Scientist: The target is a bacterial acylphosphatase: MPIARFHIEGRVQGVGFRAATRAAAMRIGLVGYAMNRADGSVEVLACGSEAALAELHDWLTIGPALAQVDRVCVSEAPDAVVSNANFEIHRGRDS

The starting design is a nanobody: DVQLVESGGGLVQPGGSLRLSCAASESIFRGNEMAWYRQGPGEQRELVAVISDGGFTLYADSVKGRFTISRDNAKNMVYLLMSNLRPEDTAVYYCNRGRGGPWGQGTQVTVSS

Structure prediction before any mutation:
């Protein structure tokens, strides 16, 4: 199954972004994680069908109501390790 | 001015092919992912395909294997090659870097026997 990494820039931390992403990913049928990065961005790693990844991408361009998404960058992540169990919220370095 | 100009639509028979083009201003295009969306009669706008700045692509299930998104970074152009068209592909097609607007006028694709 394909694995993609998304880099989301904007006012995306402290606005419920990771939790909303988890809810969207579970509804779509994706496993992976969402994690805050030290530079203020959010990293999302997702594994599932290409159609599911495209749907998540589309959702990420808007995000939850309090977020201001300026940019989404998607790339392949063939080397990533993904648990098949769930979509998790990772605390990152500052947690 | 910030502009998105879609073209290449038209009337085509089922099984036919069309190539859509999108001219985007540099501020929208450079360094950004680009996507095609479509909106059928009485429907919400839906994602068709995404292409990253480096050429990584994602497709909706409904078009995978039939449509190809591509880009020409030197010309700030995005393309959608549509093959094996079906009546269900009838829609106005839009390009953008995401759902956040602004939107161009789109280009109408009509697939009818």
């Amino acid at each position: 199954m394909p694995i993609a990494r998304f880099h989301i820039e904007g006012r995306v931390q402290g606005v419920g972004f990771r939790a909303a992403t988890r809810a969207a990913a579970m509804r779509i049928g994706l496993v992976g994680y969402a994690m805050n990065r030290a530079d203020g961005s959010v990293e999302v790693l997702a594994c599932g069908s290409e159609a599911a990844l495209a749907e998540l991408h589309d959702w990420l361009t808007i995000g939850p109501a309090l977020a201001q998404v300026d940019r989404v960058c998607v790339s392949e992540a063939p080397d990533a390790v993904v648990s098949n169990a769930n979509f998790e919220i990772h605390r990152g370095r500052d947690s | 001015d910030v502009q998105l100009v879609e073209s290449g639509g038209g009337l085509v028979q089922p099984g036919g092919s069309l190539r859509l083009s999108c001219a985007a201003s540099e501020s929208i295009f450079r360094g950004n992912e680009m996507a095609w969306y479509r909106q059928g009669p009485g429907e919400q706008r839906e994602l068709v395909a995404v292409i990253s700045d480096g050429g990584f692509t994602l497709y909706a299930d409904s078009v995978k294997g039939r449509f190809t998104i591509s880009r020409d970074n030197a010309k700030n152009m995005v393309y959608l090659l549509m093959s094996n068209l079906r009546p269900e592909d009838t829609a106005v097609y839009y390009c953008n870097r995401g759902r956040g607007g602004p939107w161009g006028q789109g280009t109408q694709v009509t697939v009818s026997s």

How does it sit on the target?

Colleague: Nothing here is measured; the structures and the effects on binding are all computed predictions. Numbering is sequential along each chain, with no antibody scheme. The nanobody covers a target helix, from E50 to I62, and the neighbouring strand, from R71 to E76. CDR1 lies mainly along the strand, CDR2 spans both, and CDR3 and several framework residues meet the helix.

Scientist: What does E to W at binder position 33 do?

Colleague: It is predicted to diminish binding. In CDR1, E33 hydrogen-bonds to the target's H57 and the backbone of V74, while resting against V72, C73 and V74. With tryptophan, the binder cannot be placed reliably. The ring is probably too bulky, and it cannot accept hydrogen bonds as a carboxylate does. Glutamate stays.

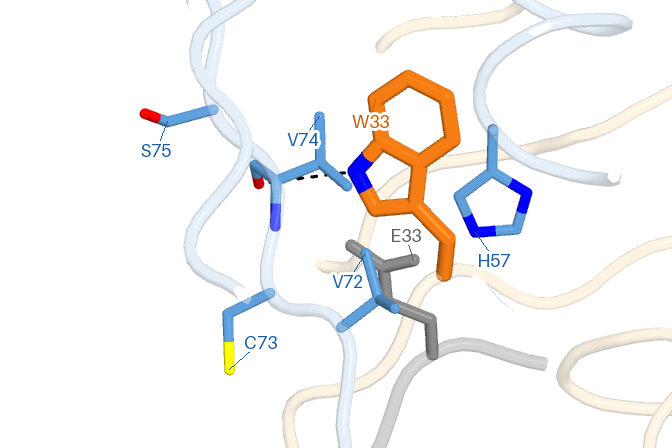
E to W at position 33, with the old side chain gray, the new one orange, and target residues including H57 and V74 blue. These views use one predicted model apiece and draw its polar contacts as dashes; the text goes by what most predictions agree on, which may be fewer bonds.

Scientist: And N to Y at position 32?

Colleague: That design is predicted to bind far better and becomes the best design so far. The CDR1 asparagine only grazes the target's R71, whereas tyrosine packs against it. An aromatic ring offers a broad surface to arginine's long chain and flat charged end, which plausibly explains the gain.

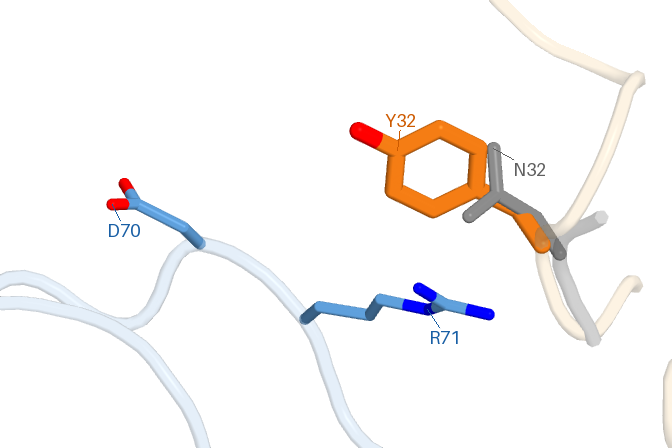
N to Y at position 32, beside target D70 and R71.

Scientist: With Y32 in place, what about Y to N at position 59?

Colleague: It is predicted to boost binding, so it is carried forward too. This CDR2 tyrosine leans on the target's E50 and makes a backbone hydrogen bond to it. Asparagine keeps that bond and trades the packing for a side-chain hydrogen bond. Its amide seems a better partner for the acid.

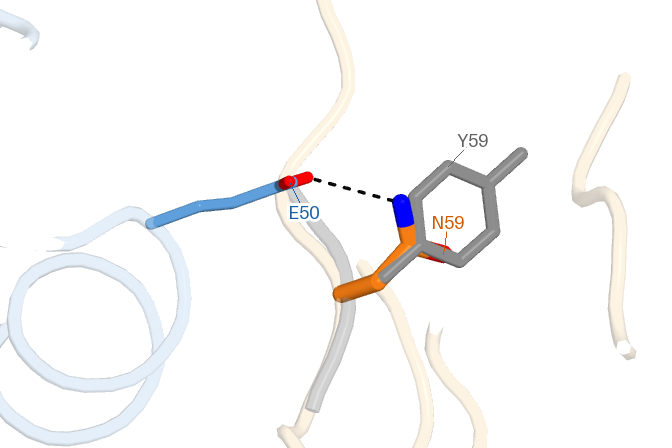
Y to N at position 59, with target E50.

Scientist: Next door, how does L to I at position 58 fare?

Colleague: By the score it is far inferior to the best design so far. L58, in CDR2, nestles against E50, L53 and A54 of the target helix, and the isoleucine design has no trustworthy bound arrangement. Both residues are hydrophobic and equal in size, so branching closer to the backbone may be what spoils the fit.

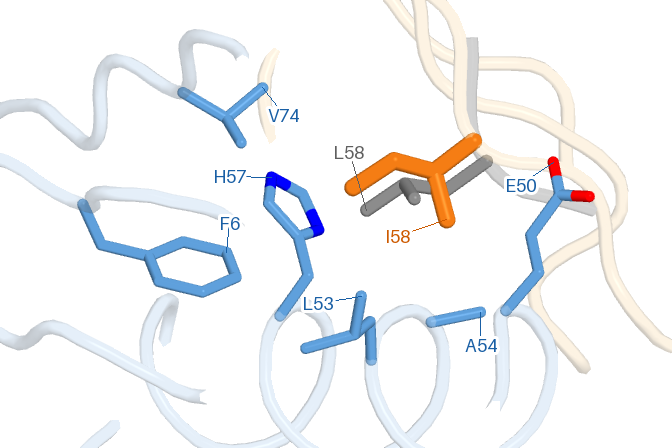
L to I at position 58, among target residues including E50, L53 and A54.

Scientist: What happens with F to R at position 56?

Colleague: Predicted binding is much worse. F56, also in CDR2, lies across V74, S75 and E76 of the target strand. With arginine, the binder's placement is uncertain. One might expect it to pair with E76, but this patch appears to prefer a ring to a flexible, charged chain.

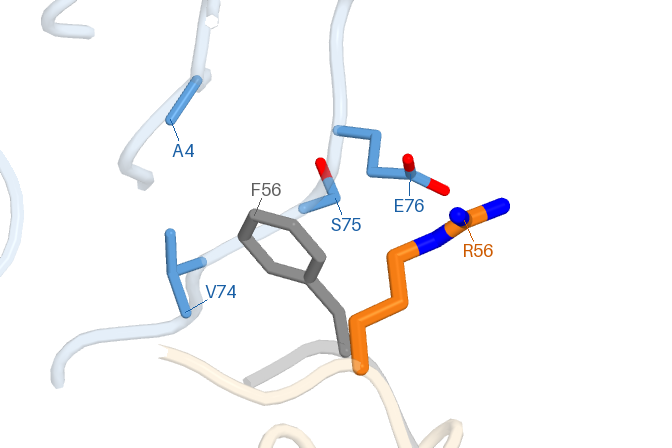
F to R at position 56, with the variant laid onto the earlier design's pose near target V74, S75 and E76.

Scientist: And G to A at position 31?

Colleague: The design is predicted to bind worse, so glycine remains. Either residue at this CDR1 position makes a backbone hydrogen bond to the target's R71, and the contacts do not explain the loss.

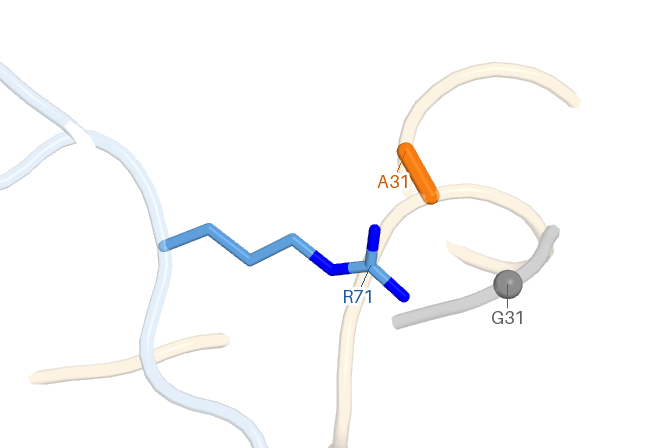
G to A at position 31, beside target R71.

Scientist: What about F to Y at position 56?

Colleague: That mutation is predicted to diminish binding sharply and is dropped. Tyrosine covers the target's V74, S75 and E76 as phenylalanine does, and the binder's framework Y37 even gains packing against target D58. Nothing in those contacts accounts for the cost of the added hydroxyl.

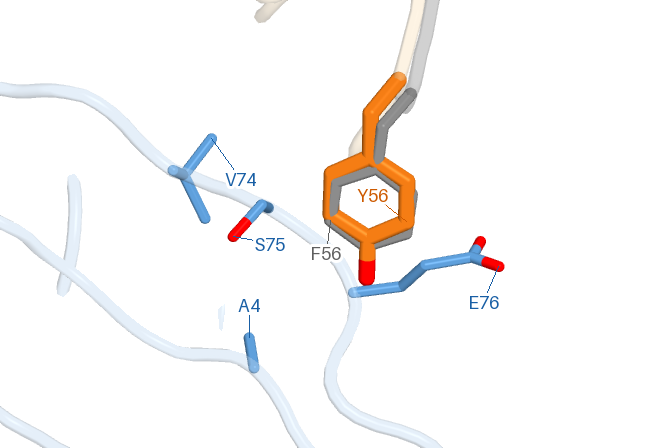
F to Y at position 56, with target A4, V74, S75 and E76.

Scientist: In CDR3, what does R to Q at position 99 do?

Colleague: It gives a design predicted to bind far worse. R99 packs against the target's D58 and I62, forms a salt bridge with D58 and makes a backbone hydrogen bond to T61. Glutamine merely brushes T61 and the stretch from V69 to V72. Elsewhere, binder K64 loses its salt bridge to target E50. The shorter, neutral side chain may fail to hold this end of the helix, letting the binder shift.

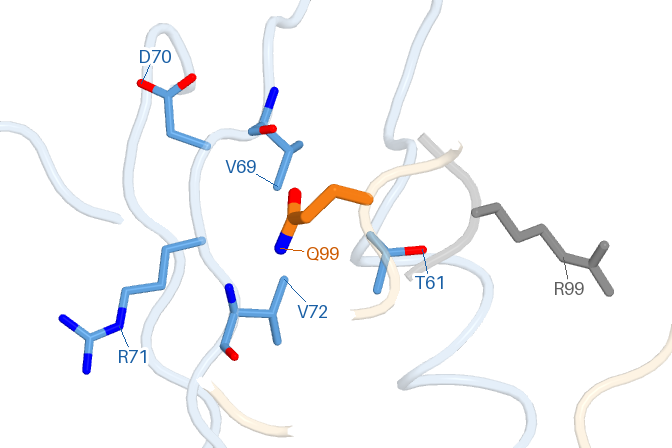
R to Q at position 99, with the old binder laid onto the new pose near target T61 and V69 to V72.

Scientist: How about E to D at position 33?

Colleague: This is predicted to boost binding greatly, and D33 joins Y32 and N59 in the best design so far. Aspartate keeps the hydrogen bonds to the target's H57 and V74 backbone. It still packs against H57 and C73, though no longer against V72 and V74. A shorter acid may make the same bonds with less crowding.

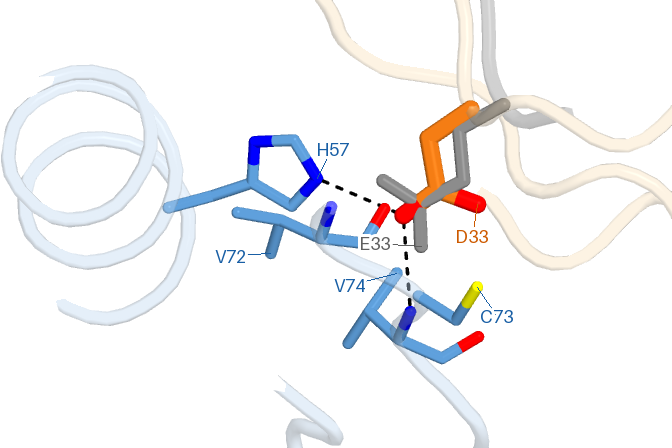
E to D at position 33, with target H57, V72, C73 and V74.

Scientist: And from there, D to M at position 33?

Colleague: That is far inferior by the score, and no dependable complex emerges. Methionine could supply packing, but it is a poor substitute for aspartate in hydrogen bonds to the target's H57 and V74 backbone. Those polar contacts are probably what matters here.

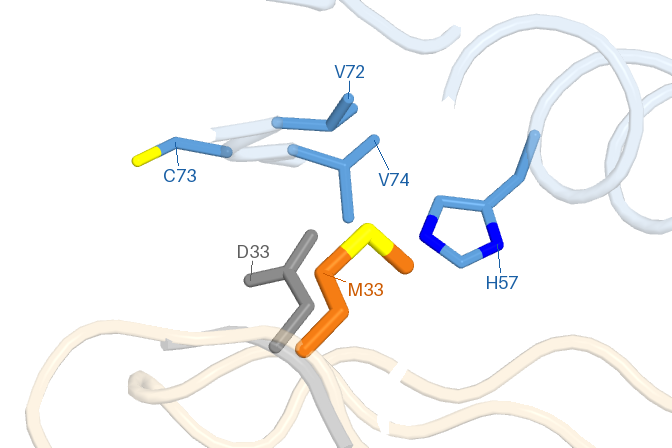
D to M at position 33, near target H57, V72, C73 and V74.

Scientist: What does F to Y at position 56 do in the design carrying D33?

Colleague: Predicted binding is about the same, and phenylalanine is kept. Both rings again lie on the target's V74, S75 and E76. This mutation is costly alongside E33 and tolerated alongside D33, so its effect depends on the surrounding design, though the contacts do not show why.

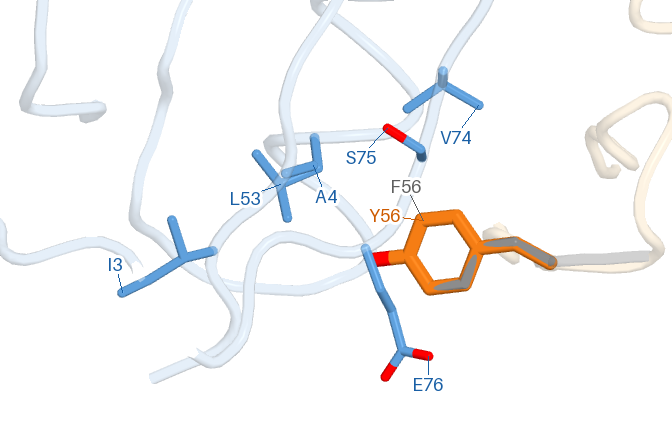
F to Y at position 56, among target residues including L53, V74, S75 and E76.

Scientist: And G to A at position 31 in that same design?

Colleague: It comes out roughly level by the score, so glycine stays. The backbone hydrogen bond to the target's R71 persists. The earlier penalty for the methyl group is gone, with no change in this contact to explain it.

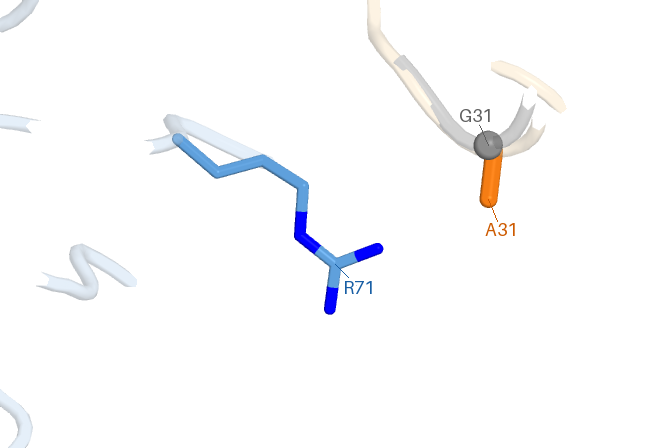
G to A at position 31, with target R71.

Scientist: What about V to P at position 50?

Colleague: The design is predicted to bind much worse. V50, in CDR2, rests on the target's H57. Proline keeps that contact and adds A54, but binder N59 loses a hydrogen bond to target E50. Proline restricts the backbone and lacks an amide hydrogen, so it may distort the strand that supports CDR2.

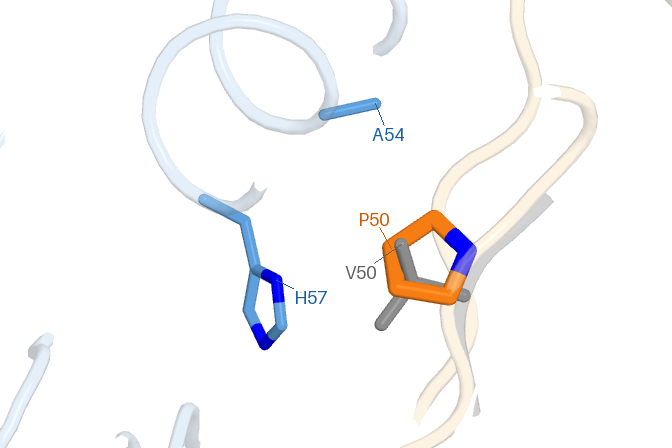
V to P at position 50, beside target A54 and H57.

Scientist: How does D to Y at position 33 turn out?

Colleague: It is predicted to diminish binding severely. Aspartate has defined bonds to the target's H57 and V74 backbone, while the tyrosine design finds no convincing placement. Together with tryptophan and methionine, this suggests that large, uncharged residues do not suit the site.

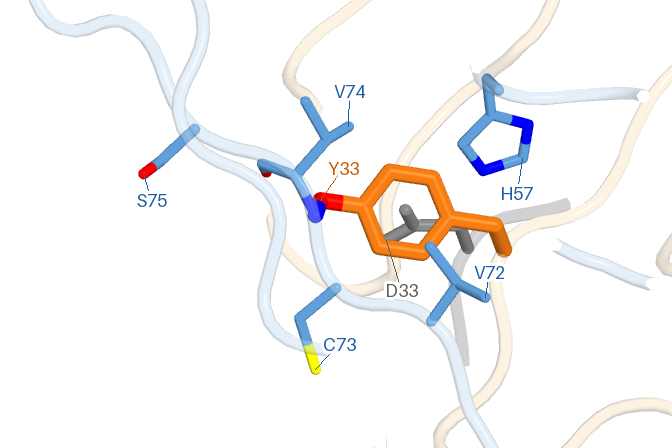
D to Y at position 33, with target H57 and V72 to S75.

Scientist: And G to S at position 98?

Colleague: Predicted binding hardly moves, and the mutation is not kept. This CDR3 glycine skims the target's T61. Serine skims both T61 and I62, while binder R99 loses its packing on I62. Such glancing contact seems to add little.

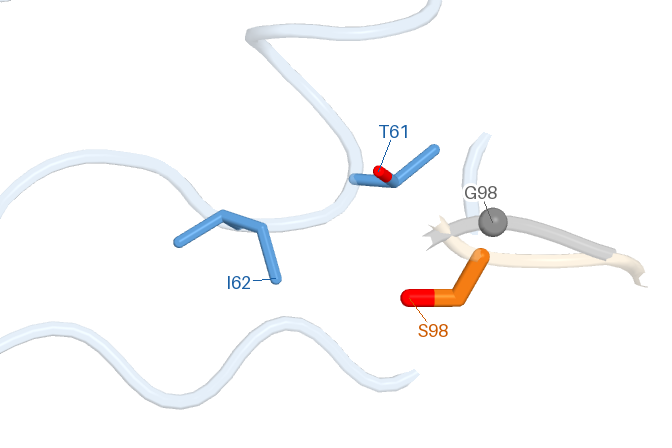
G to S at position 98, near target T61 and I62.

Scientist: What does R to K at position 99 do?

Colleague: The design is predicted to bind about equally well, and arginine remains. Lysine preserves the packing on the target's D58 and I62 and the backbone hydrogen bond to T61, but lacks the salt bridge. Set beside glutamine, this suggests that a long, positive side chain matters more than that particular bridge.

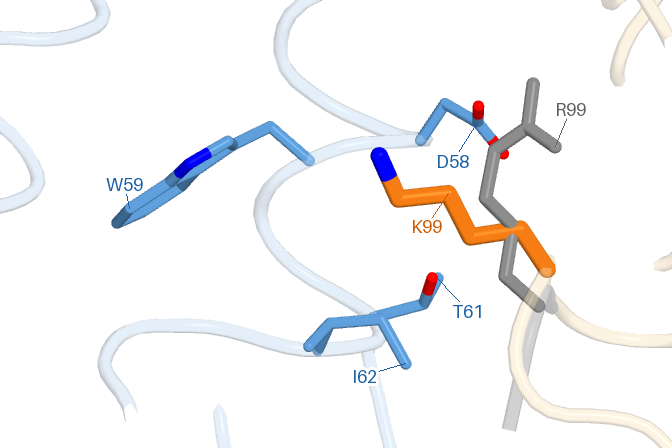
R to K at position 99, with target D58, W59, T61 and I62.

Scientist: And G to Y at position 31?

Colleague: It is essentially a tie by the score, so glycine is retained. Tyrosine gives up the backbone hydrogen bond to the target's R71 and makes only faint contact with R71 and C73. That bond appears dispensable, and the ring finds little to lie against.

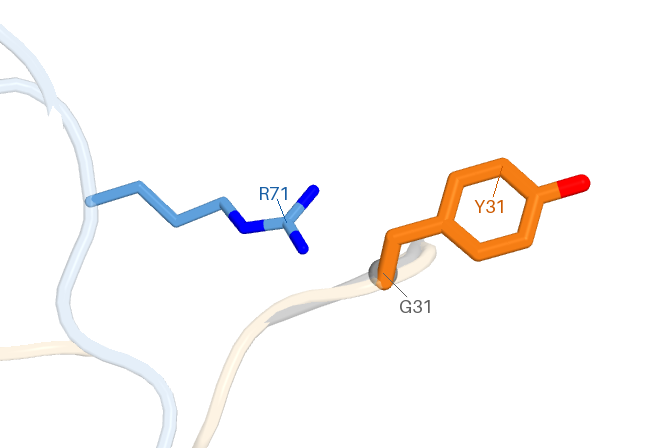
G to Y at position 31, next to target R71.

Scientist: Which design is best overall?

Colleague: The one combining N to Y at position 32, E to D at position 33 and Y to N at position 59. It is predicted to bind far better than the start, with a confidently modelled interface. Its sequence is: DVQLVESGGGLVQPGGSLRLSCAASESIFRGYDMAWYRQGPGEQRELVAVISDGGFTLNADSVKGRFTISRDNAKNMVYLLMSNLRPEDTAVYYCNRGRGGPWGQGTQVTVSS

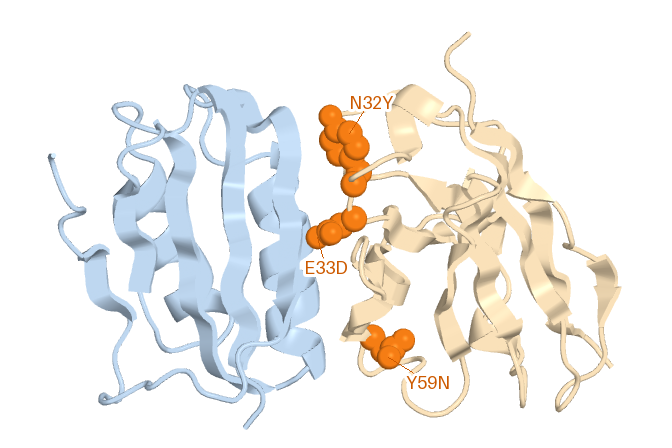
The whole final complex, with the target pale blue, the binder pale orange and the side chains that differ from the start as orange spheres.

Scientist: So what does this target want from a binder?

Colleague: Along the strand, the predictions favor tyrosine at binder position 32 against target R71, a short acid at 33 linking target H57 to the V74 backbone, and phenylalanine at 56 over target V74 to E76. Along the helix, they favor leucine at 58 against target E50, L53 and A54, asparagine at 59 bonding to target E50, and arginine or lysine at 99 across target D58 and I62.

They disfavor large, uncharged residues at binder position 33, proline at 50, arginine at 56, isoleucine at 58 and glutamine at 99. With D33 present, tyrosine at 56 and the mutations tried at 31 and 98 are tolerated, but bring no predicted gain.